Antibody Fv variants against a KTSC domain-containing protein

An arginine in a surface loop is the focus of this site on a KTSC domain-containing protein from Methanomicrobiales, with two heavy-chain loops of the antibody gathered around it. All structures and binding outcomes here are computed predictions, and none comes from an assay.

Target sequence: MSQQRTGSTGIRSIGYDPTTKALLVICESGDAYRYAGITKEVYENLIAAPSRDRFVRESIQGRYPREKYPCMAVGEDV

Starting design: VH: QITLKESGPTLVKPTQTLTLTCTFSGFSLSTFALGVSWIRQPPGKALEWLASIYSDDHKLYNPSLKSRLTVTKDTSKNQVVLTMTNMDPVDTATYYCAREDGGNFDYWGQGTLVTVSS VL: DIQMTQSPSSLSTSVGDRVTITCRASQDIYKNLAWYQQKPGKAPKLLIYYATSLQSGVASRFSGSGSGTDFTFTISSLQPEDVATYFCQQSDDSFRTFGQGTKLEIK

Backbone model:
């Protein structure tokens, strides 16, 4: 099922580093966001959610510090 | 059906610590999307958000007040507790607890006026 | 920190008139904005969330528009019971910031 992208995210992929507690969300638009302070519990709930797009919008966005990466920066080591 | 109620002292002396309890019913902090937040309003002035706590015990604090605030929860009792240290007369306000969903405050308690005075 | 600035600070108008209140964010908050109504001595009531979505049980004369930095709240035809103070609130970052409020009165 493809996800619709509309200013929030249609998510293409997700990466998580438990050591740094960093969550990388790559959107269908090509934009990427790095969220800090994501515990393993939060990540596990995200990957188990019926809709990952809705989970990020409701439970991640606006709760955790984030920074935006350009598409070229996502292909480089963060 | 969804209700929240603030309880605690209504008169506090300068430098004392304020402890307020929010008791709620009709929802649980076991729902990941939901949180409980504290917001205050000095008489005749704007609303000021203080803190939020979510089902996974994640906490957010107003950065200008962070050193004075602690928020905790007891999910089994449907309670959230706010502690604010070093109270000052400028902290006189009505204190509300509210349910937070998606960053919005959709249900509010009636509020409790806390007066800080010598 | 994101600041929210409302305009006007107060407004006096007639029953049946269209009311417009604006809110400006100091940076792009996309659509992460809510509008509240507060009557004297009462807790605020959520009217609009996600900039444009009407909260359940709220009258259809209330509406919101905008995205990014500039947002508008509208009452299509003012009713006597709409006398209140109105606040916007952002939730785009990990903080919650209210506008200073707009006091609405009837002439």
């Amino acid at each position: 099922m493809s996800q619709q992208r509309t200013g929030s995210t249609g998510i293409r992929s997700i990466g998580y580093d438990p050591t740094t507690k960093a969550l990388l969300v790559i959107c269908e638009s090509g934009d990427a966001y790095r969220y800090a302070g994501i515990t393993k519990e939060v990540y596990e709930n995200l990957i188990a959610a019926p809709s990952r797009d809705r989970f990020v919008r409701e439970s991640i966005q606006g709760r955790y510090p984030r920074e935006k990466y350009p598409c070229m920066a996502v292909g480089e080591d963060v | 059906q969804i209700t929240l109620k603030e309880s605690g002292p209504t008169l506090v002396k300068p430098t004392q610590t304020l402890t307020l309890t929010c008791t709620f019913s009709g929802f649980s902090l076991s729902t990941f999307a939901l949180g409980v937040s504290w917001i205050r309003q000095p008489p005749g002035k704007a609303l000021e958000w203080l803190a939020s706590i979510y089902s996974d015990d994640h906490k957010l604090y107003n950065p200008s007040l962070k050193s004075r605030l602690t928020v905790t929860k007891d999910t089994s009792k449907n309670q959230v507790v706010l502690t604010m240290t070093n109270m000052d007369p400028v902290d006189t306000a009505t204190y509300y607890c509210a349910r937070e969903d998606g960053g919005n405050f959709d249900y509010w308690g009636q509020g409790t006026l806390v007066t800080v005075s010598s | 920190d994101i600041q929210m600035t409302q305009s006007p600070s107060s407004l006096s108008t007639s029953v049946g008139d269209r009311v417009t209140i604006t809110c400006r964010a100091s940076q792009d908050i996309y659509k992460n904005l809510a509008w509240y109504q507060q009557k004297p001595g009462k807790a605020p009531k959520l009217l609009i969330y996600y900039a444009t979505s009407l909260q359940s049980g709220v009258a259809s004369r209330f509406s919101g528009s905008g995205s990014g930095t500039d947002f508008t709240f509208t009452i299509s035809s003012l009713q006597p019971e709409d006398v209140a103070t109105y606040f916007c609130q952002q939730s785009d970052d990990s903080f919650r910031t209210f506008g200073q409020g707009t006091k609405l009165e009837i002439k």

Binder residues carry H: or L: for the heavy or light chain, target residues have no prefix, and numbering is sequential along each chain. The arginine is R63. It lies against H:Y54 and H:L60 and hydrogen-bonds with the backbones of H:F32 and H:A33.

With L:D92→Y in CDR-L3, the binder is predicted to hold the target far less firmly. The aspartate forms a salt bridge with R66 and a backbone hydrogen bond to Q61. Tyrosine yields no reliable pose, plausibly because it removes the charge and adds bulk.

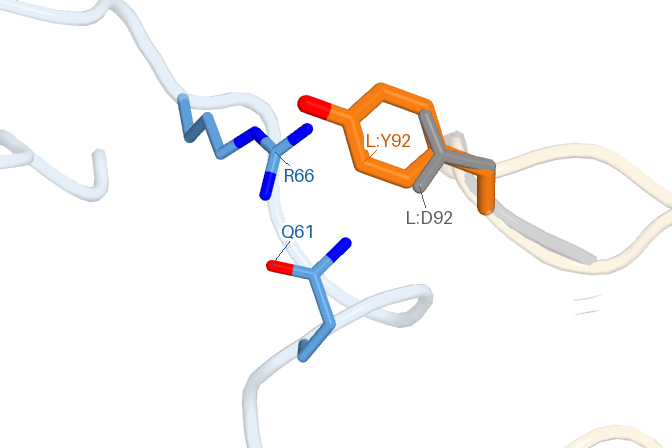
L:D92→Y laid onto the earlier pose near Q61 and R66, with the old side chain gray, the new one orange and target residues blue. These views use one predicted model apiece and draw its polar contacts as dashes; only those that persist from model to model count as bonds in the text.

The prediction for L:S91→Y is that binding stays about the same. Serine and tyrosine alike only graze G62, so the ring appears to find nothing useful. The starting design remains the best so far.

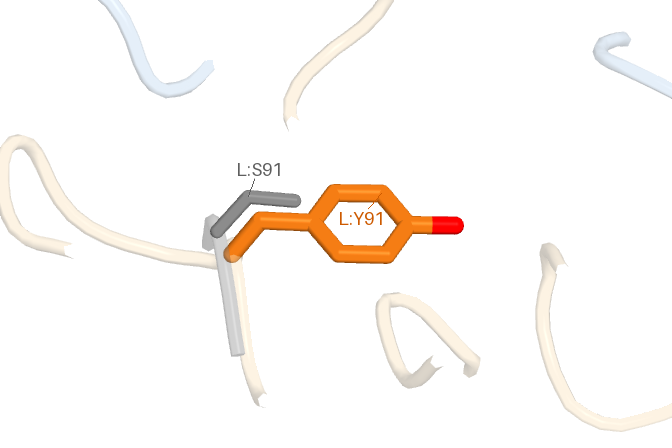
Close-up of L:S91→Y, with no target residue near enough to draw.

Consider H:F32→V with H:H58→V. Predicted affinity falls steeply. The CDR-H1 phenylalanine rests against the helical residues V42, N45, F55 and S59, while the CDR-H2 histidine meets Y64 and hydrogen-bonds to the R63 backbone. Valines may be too short to replace these rings, but the pose is uncertain and neither swap is tested alone.

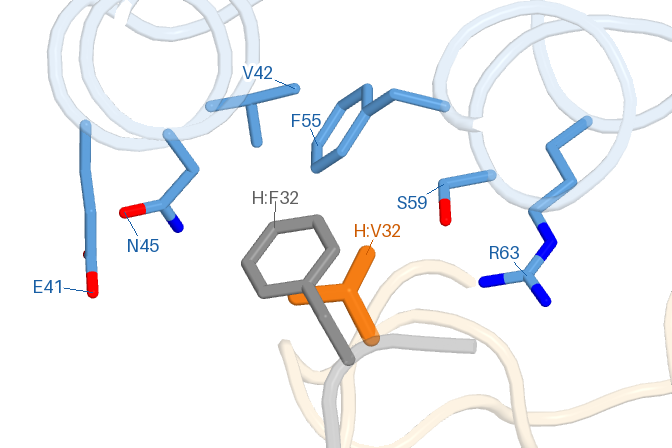
H:F32→V with E41, V42, N45, F55, S59 and R63.

If H:H58→F and H:L60→W are built in, the target is expected to find a much looser partner. Phenylalanine cannot make the histidine's hydrogen bond, and tryptophan may crowd R63 where leucine fits. There is no dependable pose to confirm either idea.

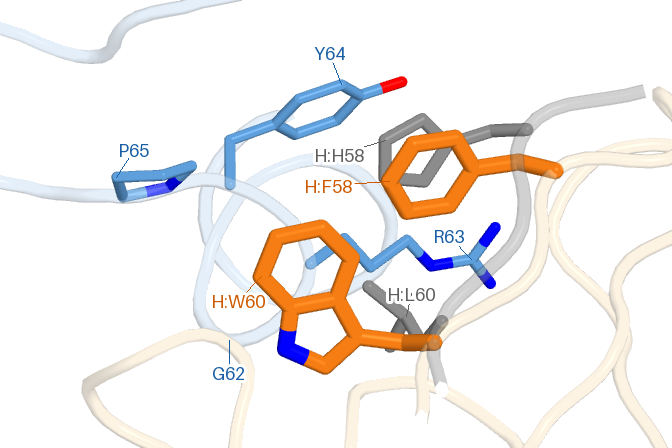
H:H58→F and H:L60→W with G62, R63, Y64 and P65.

With H:D56→N and L:Y50→D, the modelled grip is far weaker. Beforehand, H:D56 hydrogen-bonds to Y64 and L:Y50, in CDR-L2, brushes S8. Both swaps alter charge, but the variant cannot be placed reliably and the cause stays open.

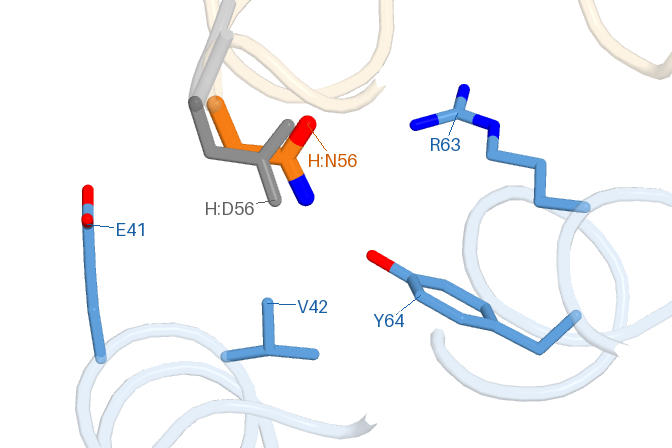
H:D56→N laid onto the earlier pose, with E41, V42, R63 and Y64.

L:D92→L is estimated to diminish binding, though less severely than tyrosine there. Again no trustworthy pose emerges. Leucine is close to aspartate in size, which points to the lost salt bridge with R66 as the likely shared cost.

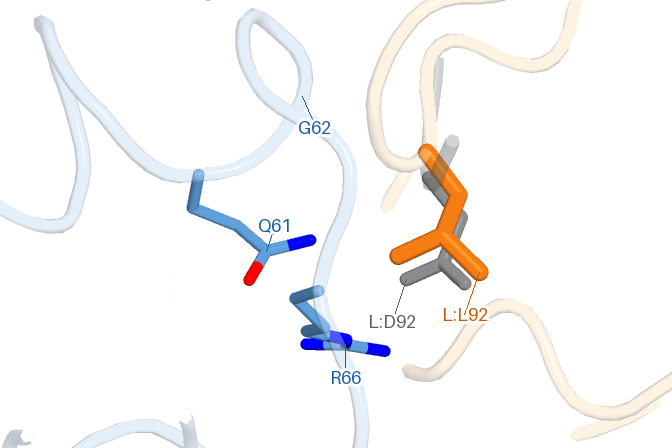
L:D92→L laid onto the earlier pose, with Q61, G62 and R66.

Take H:A33→G, H:H58→L and L:D92→Y together. Computed affinity drops sharply, and the binding mode is unresolved. Glycine may loosen the backbone that bonds to R63, and leucine lacks the histidine's polar ring, but L:D92→Y causes a large loss even alone.

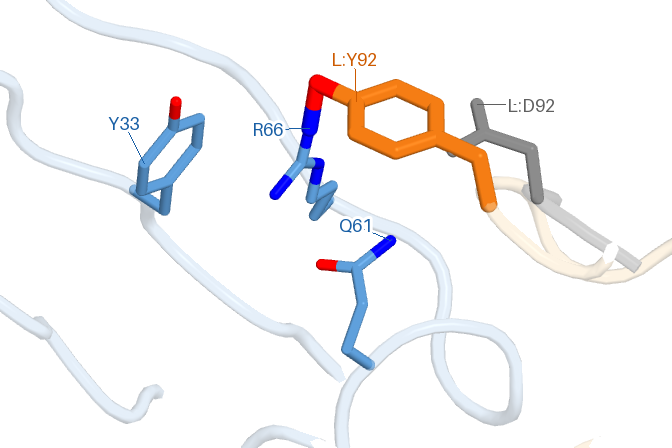
L:D92→Y with Y33, Q61 and R66.

If L:S94→T goes into CDR-L3, the target is predicted to gain a tighter partner. Serine only skims G62, R63 and Y64, whereas threonine settles against R63, Y64 and P65. Its extra methyl group probably fills space along this loop. The swap is carried forward.

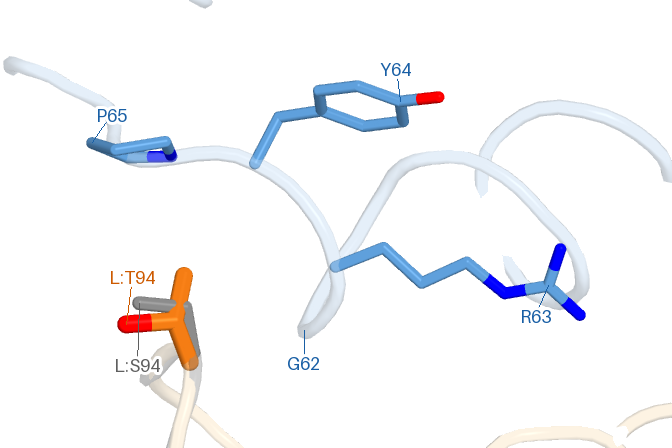
L:S94→T with G62, R63, Y64 and P65.

With H:D56→G and L:Y30→F, the binder is expected to hold much less firmly than the best design so far. Glycine removes the side chain that bonds to Y64, and phenylalanine strips the hydroxyl from a CDR-L1 ring lying against R5. No clear pose results, and the two effects cannot be separated.

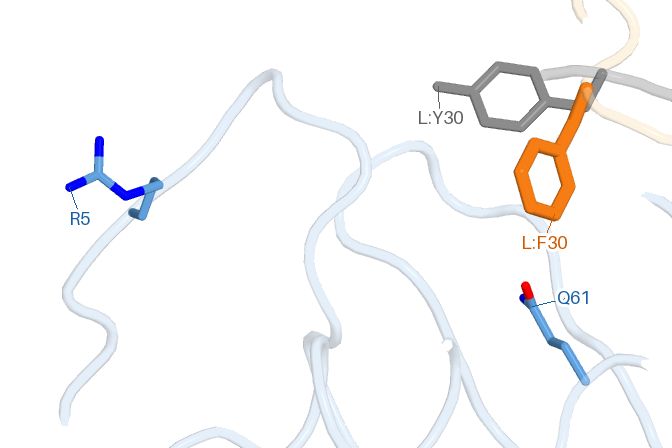
L:Y30→F with R5 and Q61.

Together, H:L34→D, L:Y50→E and L:T94→V are estimated to boost binding. Valine keeps threonine's contacts with a wholly nonpolar side chain. H:34 stays at the fringe of R63, and L:50 gives up its contact with R57 for a glancing one with Q4. Elsewhere, the backbones of H:F32 and H:A33 gain hydrogen bonds to S59, while H:D56 loses its bond to Y64. No single swap can take the credit, and all three are kept.

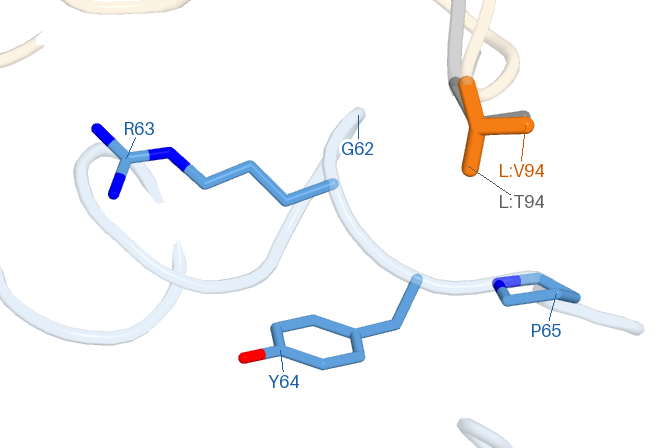
L:T94→V with G62, R63, Y64 and P65.

Consider L:V94→S. Relative to the best design so far, predicted affinity is greatly lowered. Close packing with R63, Y64 and P65 gives way to faint contact with the loop. This lone swap shows the value of valine over serine, probably because a branched side chain fills the space, as threonine does. Valine stays.

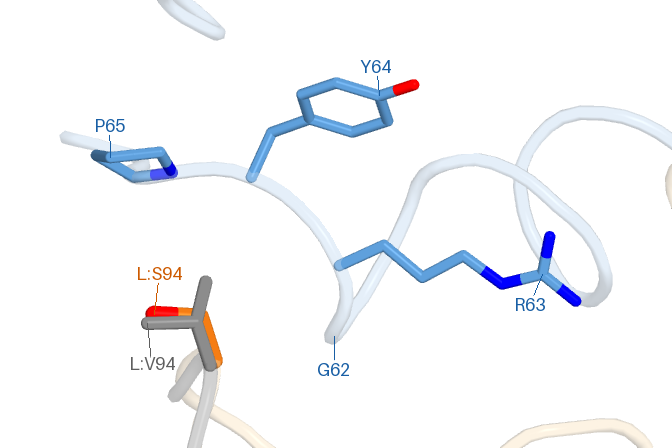
L:V94→S with G62, R63, Y64 and P65.

If L:K31→D and L:E50→Y are introduced, the binder becomes a tighter partner in the prediction. The CDR-L1 lysine has no steady contact, whereas aspartate forms a salt bridge with R57, and the restored tyrosine lies against that same arginine. L:N32 also gains a hydrogen bond to R57, and L:Y30 comes to rest on R5. An acid and an aromatic ring plausibly suit arginine's flat, charged tip, though their shares are unknown. Both swaps are carried forward.

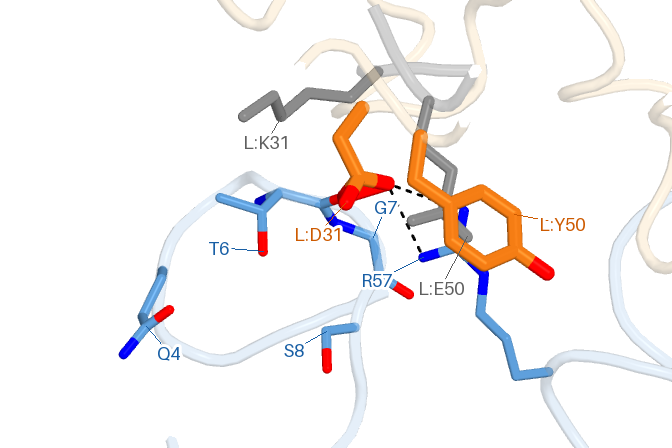
L:K31→D and L:E50→Y with Q4, T6, G7, S8 and R57.

With H:Y54→E and H:H58→W, the computed hold is far weaker and no pose is convincing. Glutamate could in principle pair with R63, but it replaces a ring that supports that residue. Tryptophan may be too large for the histidine's place beside Y64 and the R63 backbone.

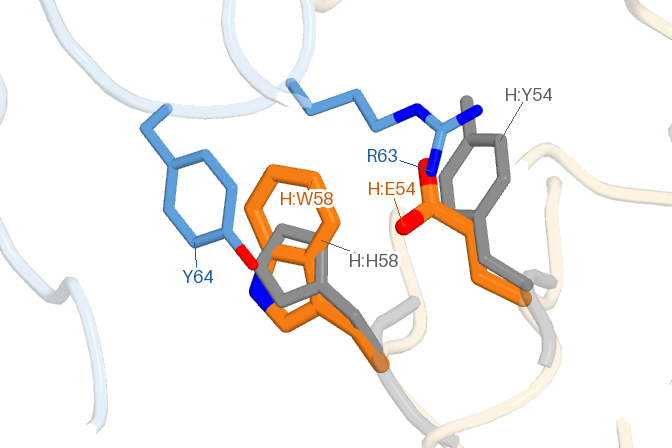
H:Y54→E and H:H58→W laid onto the earlier pose, with R63 and Y64.

The estimate for H:Y54→Q, L:V94→N and L:R96→H is greatly diminished binding, without a settled pose. These swaps replace the ring against R63, the nonpolar contact along R63 to P65, and the arginine that bonds to the G62 backbone. All concern one target loop, and any could be responsible.

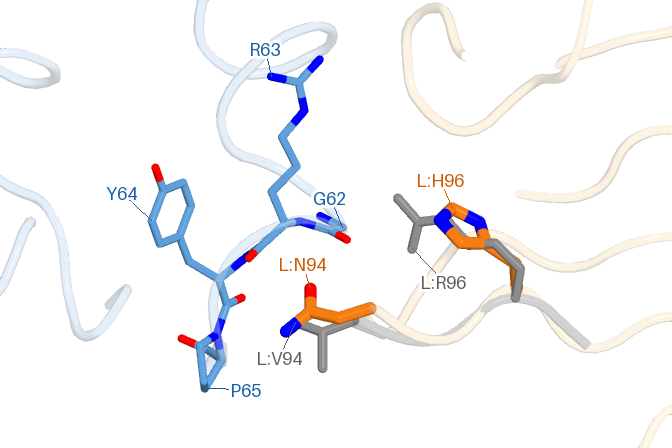
L:V94→N and L:R96→H laid onto the earlier pose, with G62, R63, Y64 and P65.

Take H:D34→Y, L:Y30→L and L:D93→T. Predicted affinity is essentially unchanged. H:34 and L:93 remain marginal to R63 and G62 respectively, and leucine reaches T6 as well as R5. Hydrogen bonds appear from H:D56 to Y64 and from L:D92 to Q61, while H:A33 loses its bond to S59. The swapped positions seem tolerant, but the swaps are not kept.

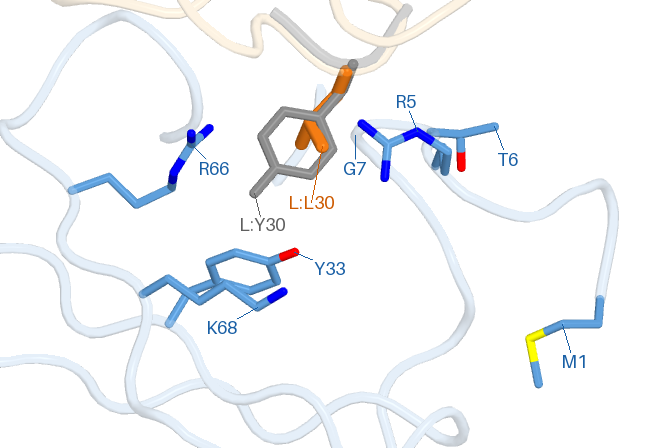
L:Y30→L with M1, R5, T6, G7, Y33, R66 and K68.

If H:Y54→E and L:D31→Q are made, the target is expected to find a far looser partner. One swap removes the ring beside R63, and the other the charge that pairs with R57. Either loss might explain the result, and the variant's placement is uncertain.

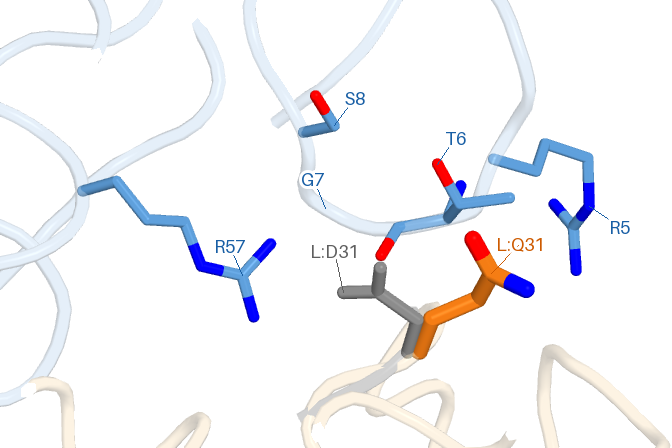
L:D31→Q laid onto the earlier pose, with R5, T6, G7, S8 and R57.

With H:D56→M, H:G102→K and L:D93→S, the binder is predicted to hold far less firmly. Methionine meets E41 where aspartate only skirts V42 and Y64, the CDR-H3 lysine presses on E58 where glycine hardly reaches, and L:93 stays peripheral. H:E100 gains a salt bridge with R63, but L:R96 now brings a like charge close to that arginine. H:F32 loses contact with E41, and H:A33 with E58 and S59. The rearrangement seems to cost more than the new contacts return.

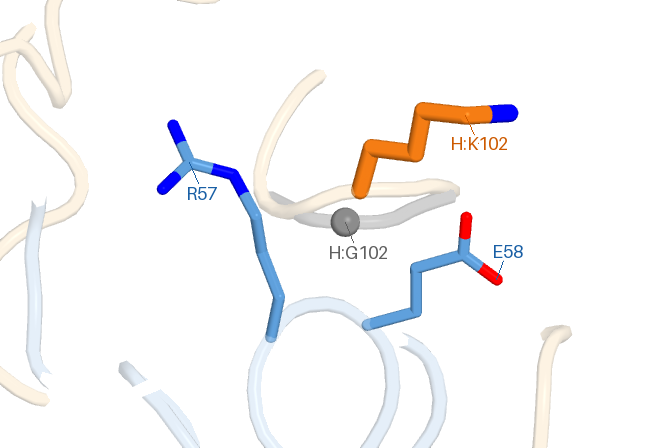
H:G102→K with R57 and E58.

The best design overall carries H:L34→D, L:K31→D and L:S94→V, with L:Y50 as in the start. It is predicted to bind far better than the starting design, and its interface is modelled with confidence.

Final design: VH: QITLKESGPTLVKPTQTLTLTCTFSGFSLSTFADGVSWIRQPPGKALEWLASIYSDDHKLYNPSLKSRLTVTKDTSKNQVVLTMTNMDPVDTATYYCAREDGGNFDYWGQGTLVTVSS VL: DIQMTQSPSSLSTSVGDRVTITCRASQDIYDNLAWYQQKPGKAPKLLIYYATSLQSGVASRFSGSGSGTDFTFTISSLQPEDVATYFCQQSDDVFRTFGQGTKLEIK

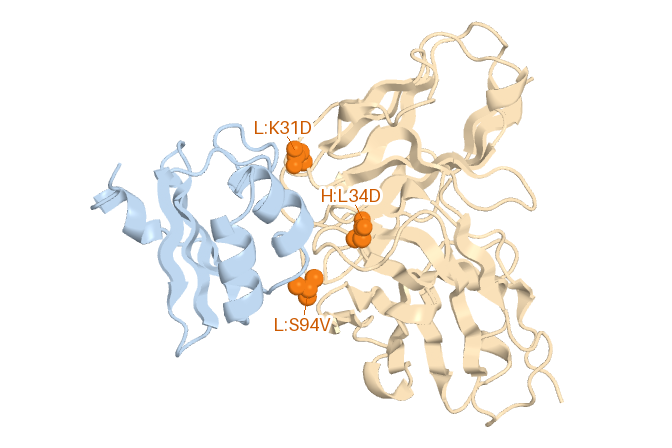
The whole final complex, with the target pale blue, the binder pale orange and side chains that differ from the start as orange spheres.

The predictions favor a binder that encloses the loop from Q61 to R66. That means H:Y54 and H:L60 against R63, H:H58 and L:R96 bonding to the loop backbone, an acid at L:92 for R66, and a small branched residue such as valine at L:94. These last two preferences rest on single swaps, while the others are inferred from contacts and combined swaps. Beyond the loop, the predictions favor an aromatic H:F32 against the helices, and an acid at L:31 with tyrosine at L:50 around R57.

H:34, L:30, L:91 and L:93 appear to allow variation. The changes to avoid are serine at L:94, uncharged replacements at L:92 and, less certainly, swaps at H:Y54, H:D56 or H:H58, since every design that alters one of them, always alongside other swaps, is predicted to bind far more weakly.